The target is the interleukin-1 receptor antagonist protein from Neognathae.

Target sequence: LGSQAEGFALCQAPALQTKVFQYRLWDVNQRSLYLRGDTLVAGHLQGANAALEEKVFWVPNRALEPGRLPVILSIRHGSRCLRTERGPGGEPRLRLQDVDIRELPRAGATAAAFTFFRSYRDGLWRFESAAHPGWFLCTAPRGHQPLALCRHRDVTSQLLDFYFQLC

Starting binder sequence: GEDEFDKLFEIRLKYFVIEAEQSLGPDHADVAQELRRELRRIRSRSGLKRQAKRIVRRILRRRGLEQHIEKVDRIVEFVFELFGDEQ

Co-folded model of the target and the binder:
């Protein structure tokens, strides 16, 4: 664990308050994320439905190597965080957990379940699960399907690249 | 140490260039690279964010891109807040 957190714990101590960054996230087919029940779904949001877009609120995980660009991702201003967990067959799966992004542990297995490594190539980002190396956030080629975790090796149809921009 | 500071500073510059290119658009990729080169020349550890903003404003003004100063200033703020200072 490469903790580098250090600062003043005083009345002028900004290190006690984690800045949460607001970004838009959409896939290469221009699909935005929205909630369908408790599941984030990627789809085109037209007209008034554009208001359904969930912005992404994220923080760095400063307990991990900064060169890997470790982040914790959420919606609803940090109140619902993306995490990985094992599915019924042992495969990793993505879900939302109602927890404040500012209160999550940054180290250990729990932290790894909430952490993704951002990687950049040619204007696009990928998000690799820290708990499940080789598994990335992905969207389906067909619209209005859940945001999921995929291994790149097995598919040419899953979309692992995202636009991820400050808003 | 100084090696850790330099590594973190280079990561900040990498992130800054990416965000600046996205914000300025592909027609100004050369501006983002100029900003990277000039920001890399900062050697004083105190007031890094303020120095970075001063450099950004000077270069953008020289390039006739004053309309982008506010947005790129926000990128400076967030990049330095994102990684914090190493001491």
């Amino acid at each position: 664990l490469g903790s580098q957190a250090e600062g003043f714990a005083l009345c002028q101590a900004p290190a006690l308050q984690t800045k949460v960054f607001q970004y838009r996230l959409w896939d290469v087919n221009q699909r935005s994320l929205y909630l369908r029940g408790d599941t984030l779904v990627a789809g085109h949001l037209q007209g008034a439905n554009a208001a359904l877009e969930e912005k992404v609120f994220w923080v760095p995980n400063r307990a991990l190597e900064p060169g890997r660009l470790p982040v914790i991702l959420s919606i609803r201003h940090g109140s619902r965080c993306l995490r990985t967990e094992r599915g019924p067959g042992g495969e990793p799966r993505l879900r939302l957990q109602d927890v404040d992004i500012r209160e999550l542990p940054r180290a250990g297995a729990t932290a790894a379940a909430f952490t993704f490594f951002r990687s950049y190539r040619d204007g696009l980002w990928r998000f690799e699960s820290a708990a499940h190396p080789g598994w990335f956030l992905c969207t389906a080629p067909r619209g209005h399907q859940p945001l999921a975790l995929c291994r790149h090796r097995d598919v040419t149809s899953q979309l692992l690249d995202f636009y991820f921009q400050l808003c | 140490g100084e090696d850790e500071f330099d590594k973190l500073f280079e990561i900040r510059l990498k992130y800054f260039v990416i965000e600046a290119e996205q914000s300025l658009g592909p027609d100004h990729a050369d501006v983002a690279q100029e900003l990277r080169r000039e920001l890399r020349r900062i050697r004083s550890r105190s007031g890094l964010k303020r120095q970075a903003k001063r450099i950004v404003r000077r270069i953008l003004r020289r390039r006739g891109l004053e309309q982008h100063i506010e947005k790129v200033d926000r990128i400076v703020e967030f990049v330095f807040e994102l990684f914090g200072d190493e001491q």

All structures and binding effects described here are computed predictions, and none is an experimental finding.

## Round 1: Q22L

Binder Q22, in helix 1, hydrogen-bonds to target W125. Introduced into the starting binder, Q22L is predicted to be neutral for binding, and it is not kept. Leucine rests against target G123, while binder E19 loses its salt bridge to target R118. Nonpolar contact may offset the lost polar interactions.

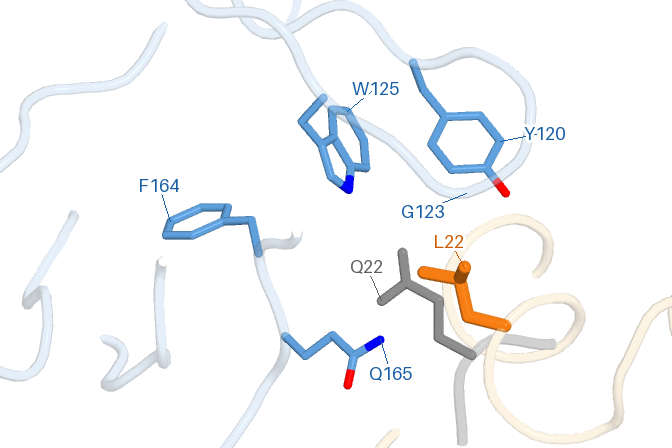
Q22L near target G123 and W125, with the old side chain gray, the new one orange and target residues blue. Each close-up shows one of several predicted models, with close polar atoms joined by dashes; the text follows the consensus of the predictions, so the two can differ.

## Round 2: E19Q

Binder E19, also in helix 1, hydrogen-bonds to target Y23 and pairs with target R118. For E19Q, the prediction is much weaker binding than the running best. The variant cannot be placed reliably on the target. Glutamine keeps the shape of glutamate but not its charge, which suggests that an acid matters beside R118.

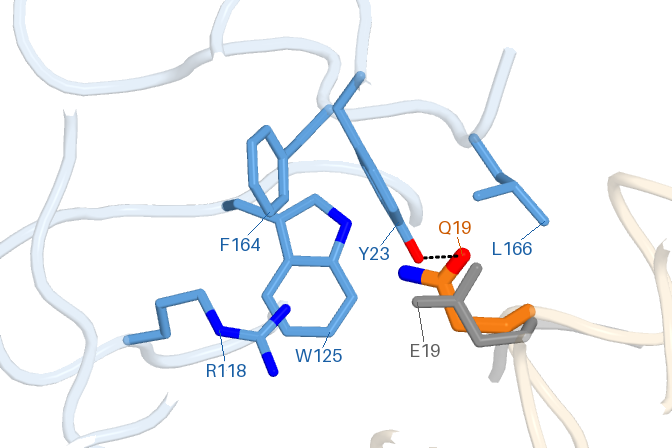
E19Q beside target Y23 and R118.

## Round 3: E19M

E19M replaces the same partner of target Y23 and R118 with a flexible, nonpolar residue. Computationally, this binder compares unfavorably with the running best. Its position on the target is uncertain. Methionine can form neither the salt bridge nor a comparable hydrogen bond, a likely cost, and E19 stays.

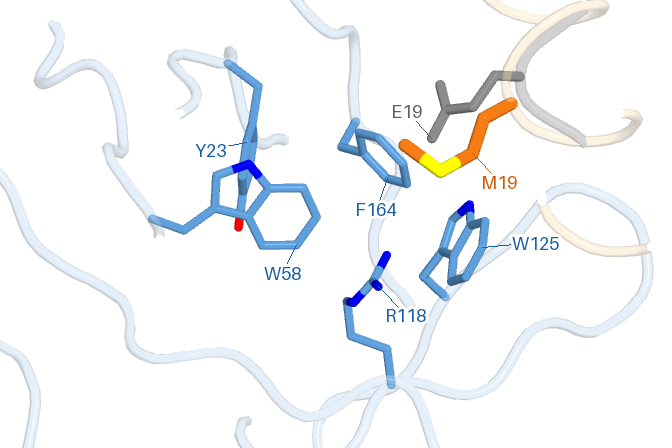
E19M among target Y23, W58 and R118.

## Round 4: E81D

Binder E81, in helix 4, lies against target F21 and makes a backbone hydrogen bond with target R62. With E81D, the modelled association improves, and this design becomes the running best. Aspartate keeps the R62 bond and forms a salt bridge with target K19, although binder Q22 loses its bond to target W125. The shorter side chain probably positions its charge better for the lysine.

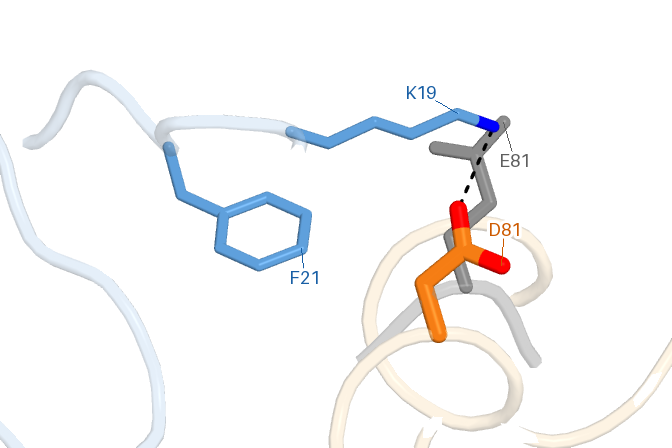
E81D with target K19 and F21.

## Round 5: E19Q

E19Q is now made in the D81 background, where binder E19 retains its salt bridge to target R118. The mutation is a large setback for predicted binding. Again no dependable bound arrangement emerges, reinforcing the inference that this site favors a negative charge.

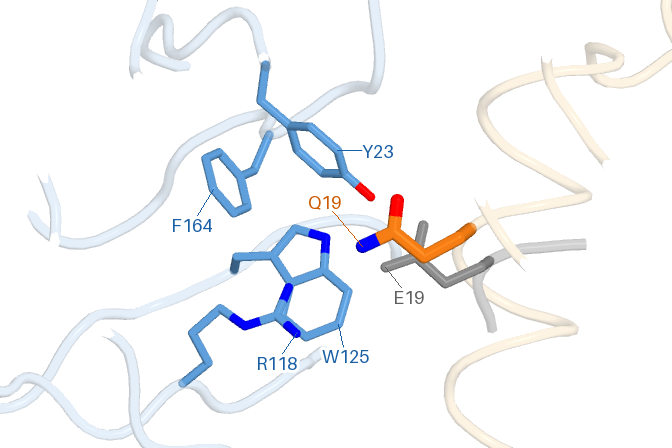
E19Q near target Y23, R118 and W125.

## Round 6: Q22E

Binder Q22 now hydrogen-bonds to the backbone of target G123. For Q22E, predicted binding is weakened relative to the running best. The model finds no convincing placement. A carboxylate cannot donate a hydrogen bond to a backbone carbonyl and, unlike the leucine tolerated earlier, may bring an unpaired charge into the interface.

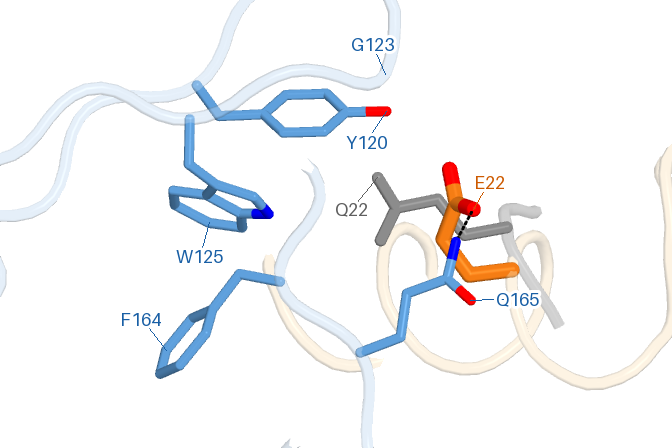
Q22E near target G123, W125 and F164.

## Round 7: K49Y

Binder K49, in helix 3, has no persistent contact with the target. Computationally, the binder carrying K49Y binds less well than the running best. Tyrosine only grazes target K19, and the contacts do not explain the decline.

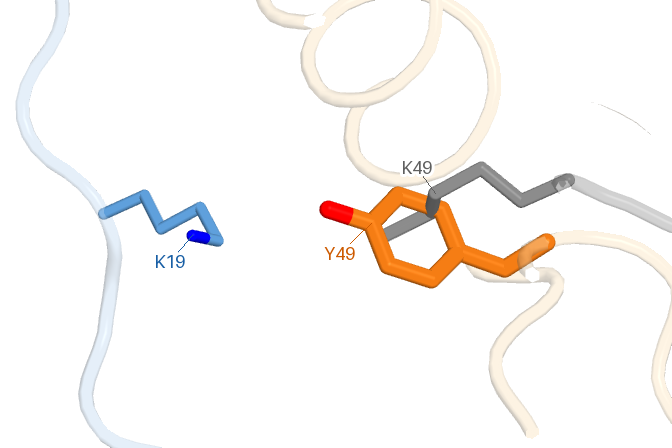
K49Y and target K19.

## Round 8: F78M

Binder F78, in helix 4, sits against the rings of target F21 and W58. With F78M, the predicted association holds, and the running best is unchanged. Methionine reaches the same residues as the binder shifts position. This patch appears to need hydrophobic bulk rather than an aromatic ring specifically.

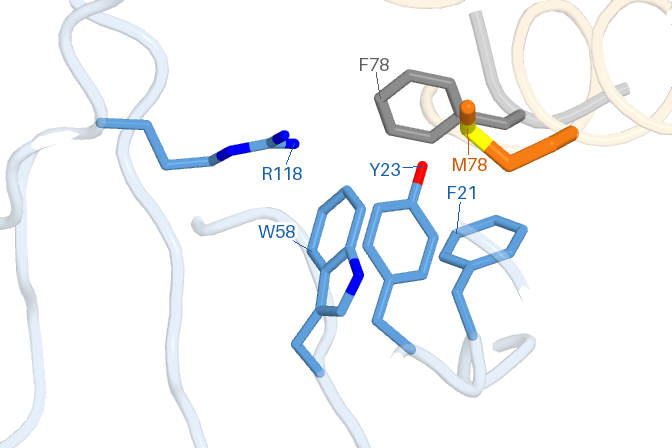
F78M against target F21, Y23 and W58.

## Round 9: R74H

Binder R74, in helix 4, hydrogen-bonds to the backbone of the target's terminal C167. R74H is a neutral change for predicted binding and is not carried forward. Histidine merely brushes target L166, so the arginine's hydrogen bond seems dispensable.

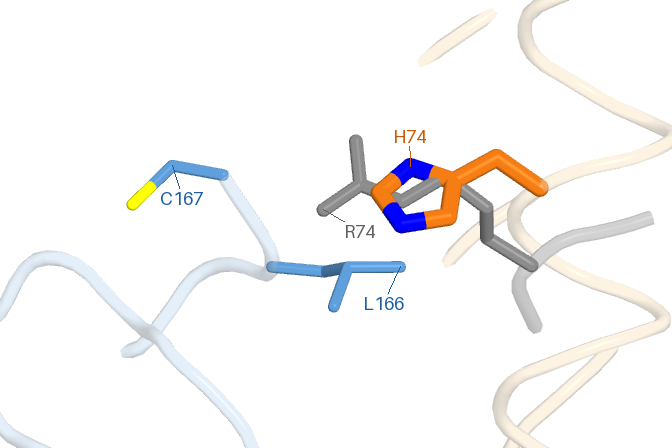
R74H near target L166 and C167.

## Round 10: I18N

Binder I18, in helix 1, contacts target Y120 and W125. For I18N, the prediction is improved binding, making this the running best. Asparagine touches the same rings, but the binder settles differently. Binder K14 gains a hydrogen bond to the backbone of target G67, binder Y15 meets target R118, and binder E21 meets target Y120. The benefit may come from this reseating of the helix, allowed by an unbranched β-carbon.

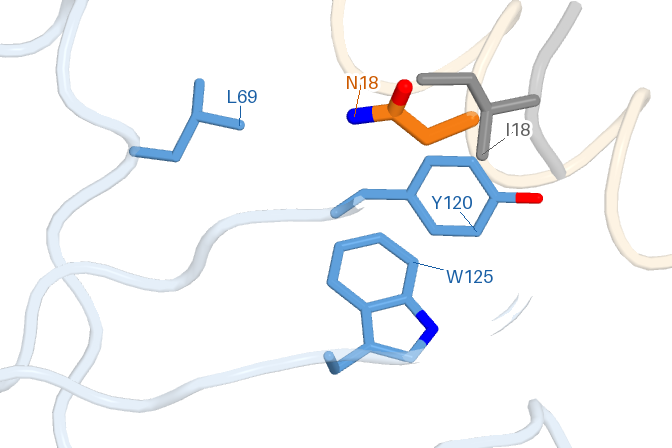
I18N among target L69, Y120 and W125.

## Round 11: I75Y

Binder I75, in helix 4, makes no lasting target contact. Computationally, the binder carrying I75Y binds far less well than the running best. No trustworthy complex is obtained. The contacts offer no explanation, although a bulky tyrosine could disturb the packing of the binder's own helices.

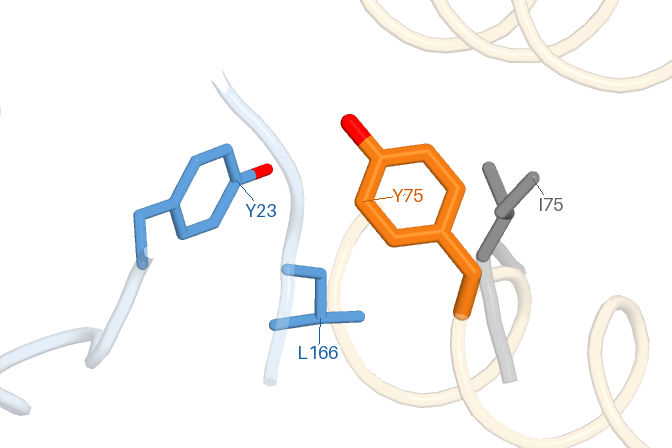
I75Y, with the variant laid onto the earlier design's pose, near target Y23 and L166.

## Round 12: I11M

Binder I11, in helix 1, nestles against target P66 and G67. With I11M, the modelled association deteriorates sharply. The binder's placement becomes uncertain. Both residues are hydrophobic, so shape is the likelier cause: compact isoleucine may fit this short target helix better than long, flexible methionine.

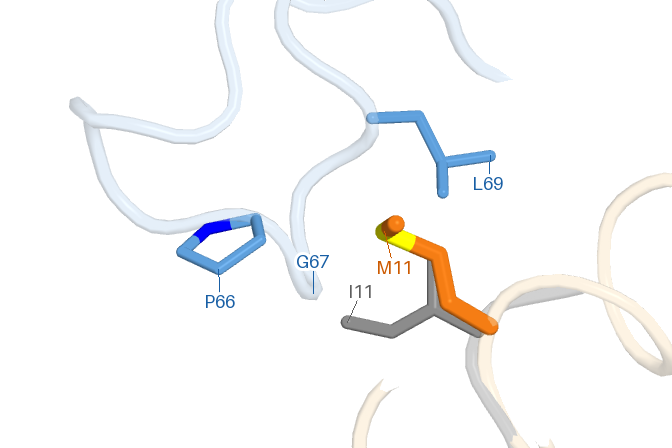
I11M, with the variant laid onto the earlier design's pose, beside target P66, G67 and L69.

## Round 13: K14Y

Binder K14, in helix 1, touches target L69 and hydrogen-bonds to the backbone of target G67. K14Y is a large improvement in predicted binding and joins D81 and N18 in the running best. Tyrosine gives up that bond but contacts both L69 and target W125, probably covering their nonpolar surface better than lysine can.

Elsewhere, binder K7 pairs with target E65, binder L8 meets target P66, and binder Q22 trades a hydrogen bond with W125 for one with the target's G123 backbone. A salt bridge between binder E86 and target R62 is lost.

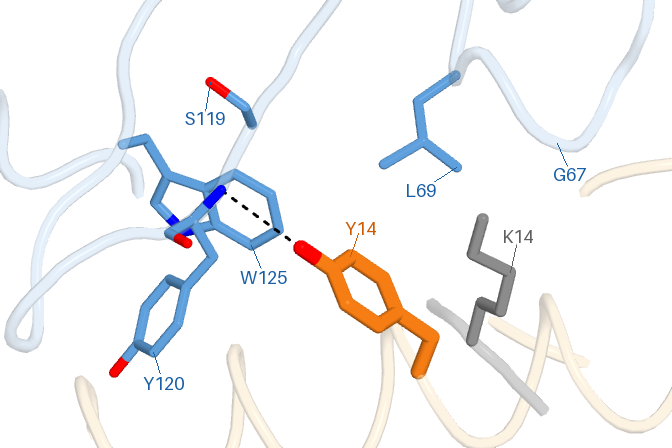
K14Y with target G67, L69 and W125.

## Round 14: E21T

Binder E21, in helix 1, lies along target Y120 and hydrogen-bonds to it. For E21T, predicted binding is greatly weakened relative to the running best. Threonine scarcely reaches Y120, and binder Q22 loses its backbone hydrogen bond with target Q165. The site probably requires a longer polar side chain.

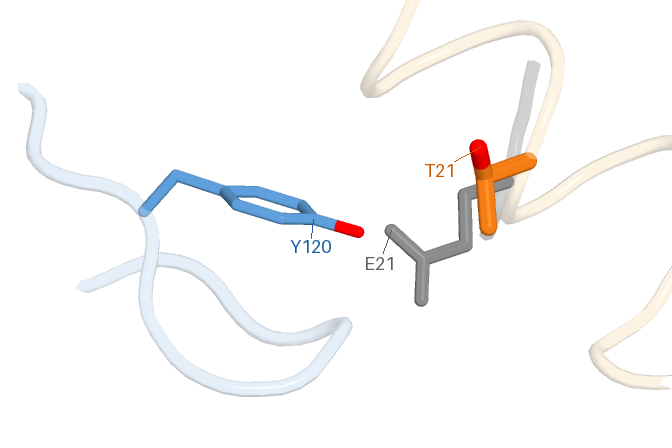
E21T and target Y120.

## Round 15: Q22W

Binder Q22 now hydrogen-bonds to the backbones of target G123 and F164, contacts target Y163 and Q165, and makes a backbone hydrogen bond with Q165. Computationally, the binder carrying Q22W compares very unfavorably with the running best. Tryptophan touches target W26, Y163 and Q165 but makes none of those bonds. Although binder F78 gains target L166, binder E19 loses target R118 and binder E21 loses its packing against target Y120. The large ring likely displaces its neighbors.

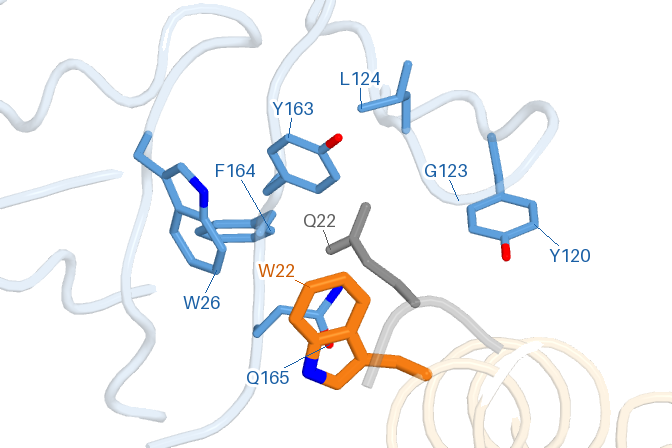
Q22W among target W26, G123, Y163, F164 and Q165.

## Round 16: R74F

Binder R74 now has only glancing contact with target L166 and C167. With R74F, the predicted association deteriorates markedly. The variant has no well-defined position on the target. Since histidine was tolerated earlier, lost charge alone is an unlikely cause. This site may prefer polar residues, but the contacts leave the question open.

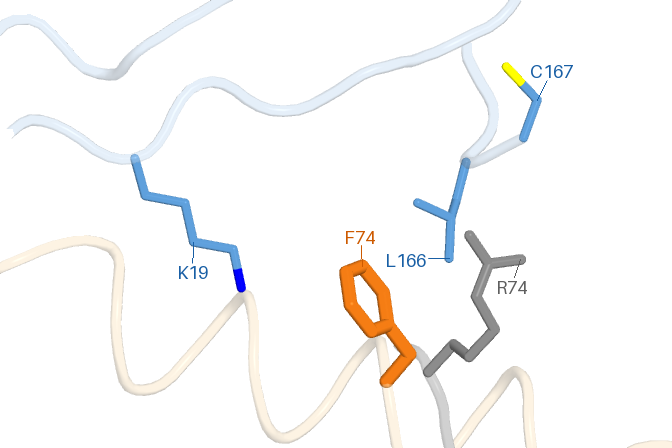
R74F near target K19, L166 and C167.

## Round 17: L82N

Binder L82, in helix 4, fits against target F21, W58 and P60. L82N is a major setback for predicted binding. Asparagine leaves that patch and only skims target Q17. Binder Q22 gains target Y120, but binder L8, D81 and F83 lose interactions with target P66, F21 and R62, respectively. A polar amide probably cannot replace leucine as a hydrophobic anchor.

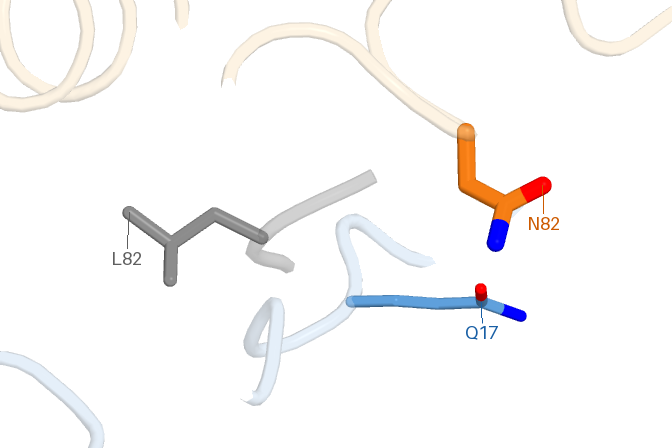
L82N, with the old binder laid onto the new pose, near target Q17.

## The final design and the target's preferences

The best design overall carries K14Y+I18N+E81D. It is predicted to bind far better than the starting binder, with a confidently modelled interface.

Final binder sequence: GEDEFDKLFEIRLYYFVNEAEQSLGPDHADVAQELRRELRRIRSRSGLKRQAKRIVRRILRRRGLEQHIEKVDRIVEFVFDLFGDEQ

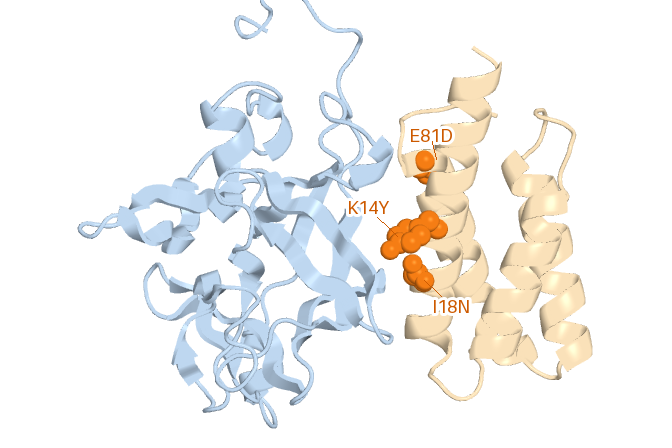
The final complex, with the target pale blue, the binder pale orange and side chains that differ from the start as orange spheres.

The predictions favor a binder that covers the target's nonpolar patches with helices 1 and 4. On helix 1, they favor branched I11 against target P66 and G67, and an aromatic residue at 14, beside Y15, over target L69 and W125. Asparagine is preferred to isoleucine at 18, against target Y120 and W125. On helix 4, binder L82 and a large hydrophobic residue at 78, phenylalanine or methionine, cover target F21 and W58.

Around these patches, the predictions favor polar side chains of suitable charge and length: binder E19 for target R118 and Y23, E21 for target Y120, Q22 for the target backbone at G123 and F164, and D81 for target K19. They argue against removing the acid at binder position 19, shortening 21 to threonine, placing glutamate or tryptophan at 22, methionine at 11 or asparagine at 82. They also disfavor tyrosine at 49 or 75 and phenylalanine at 74, positions with little or no target contact.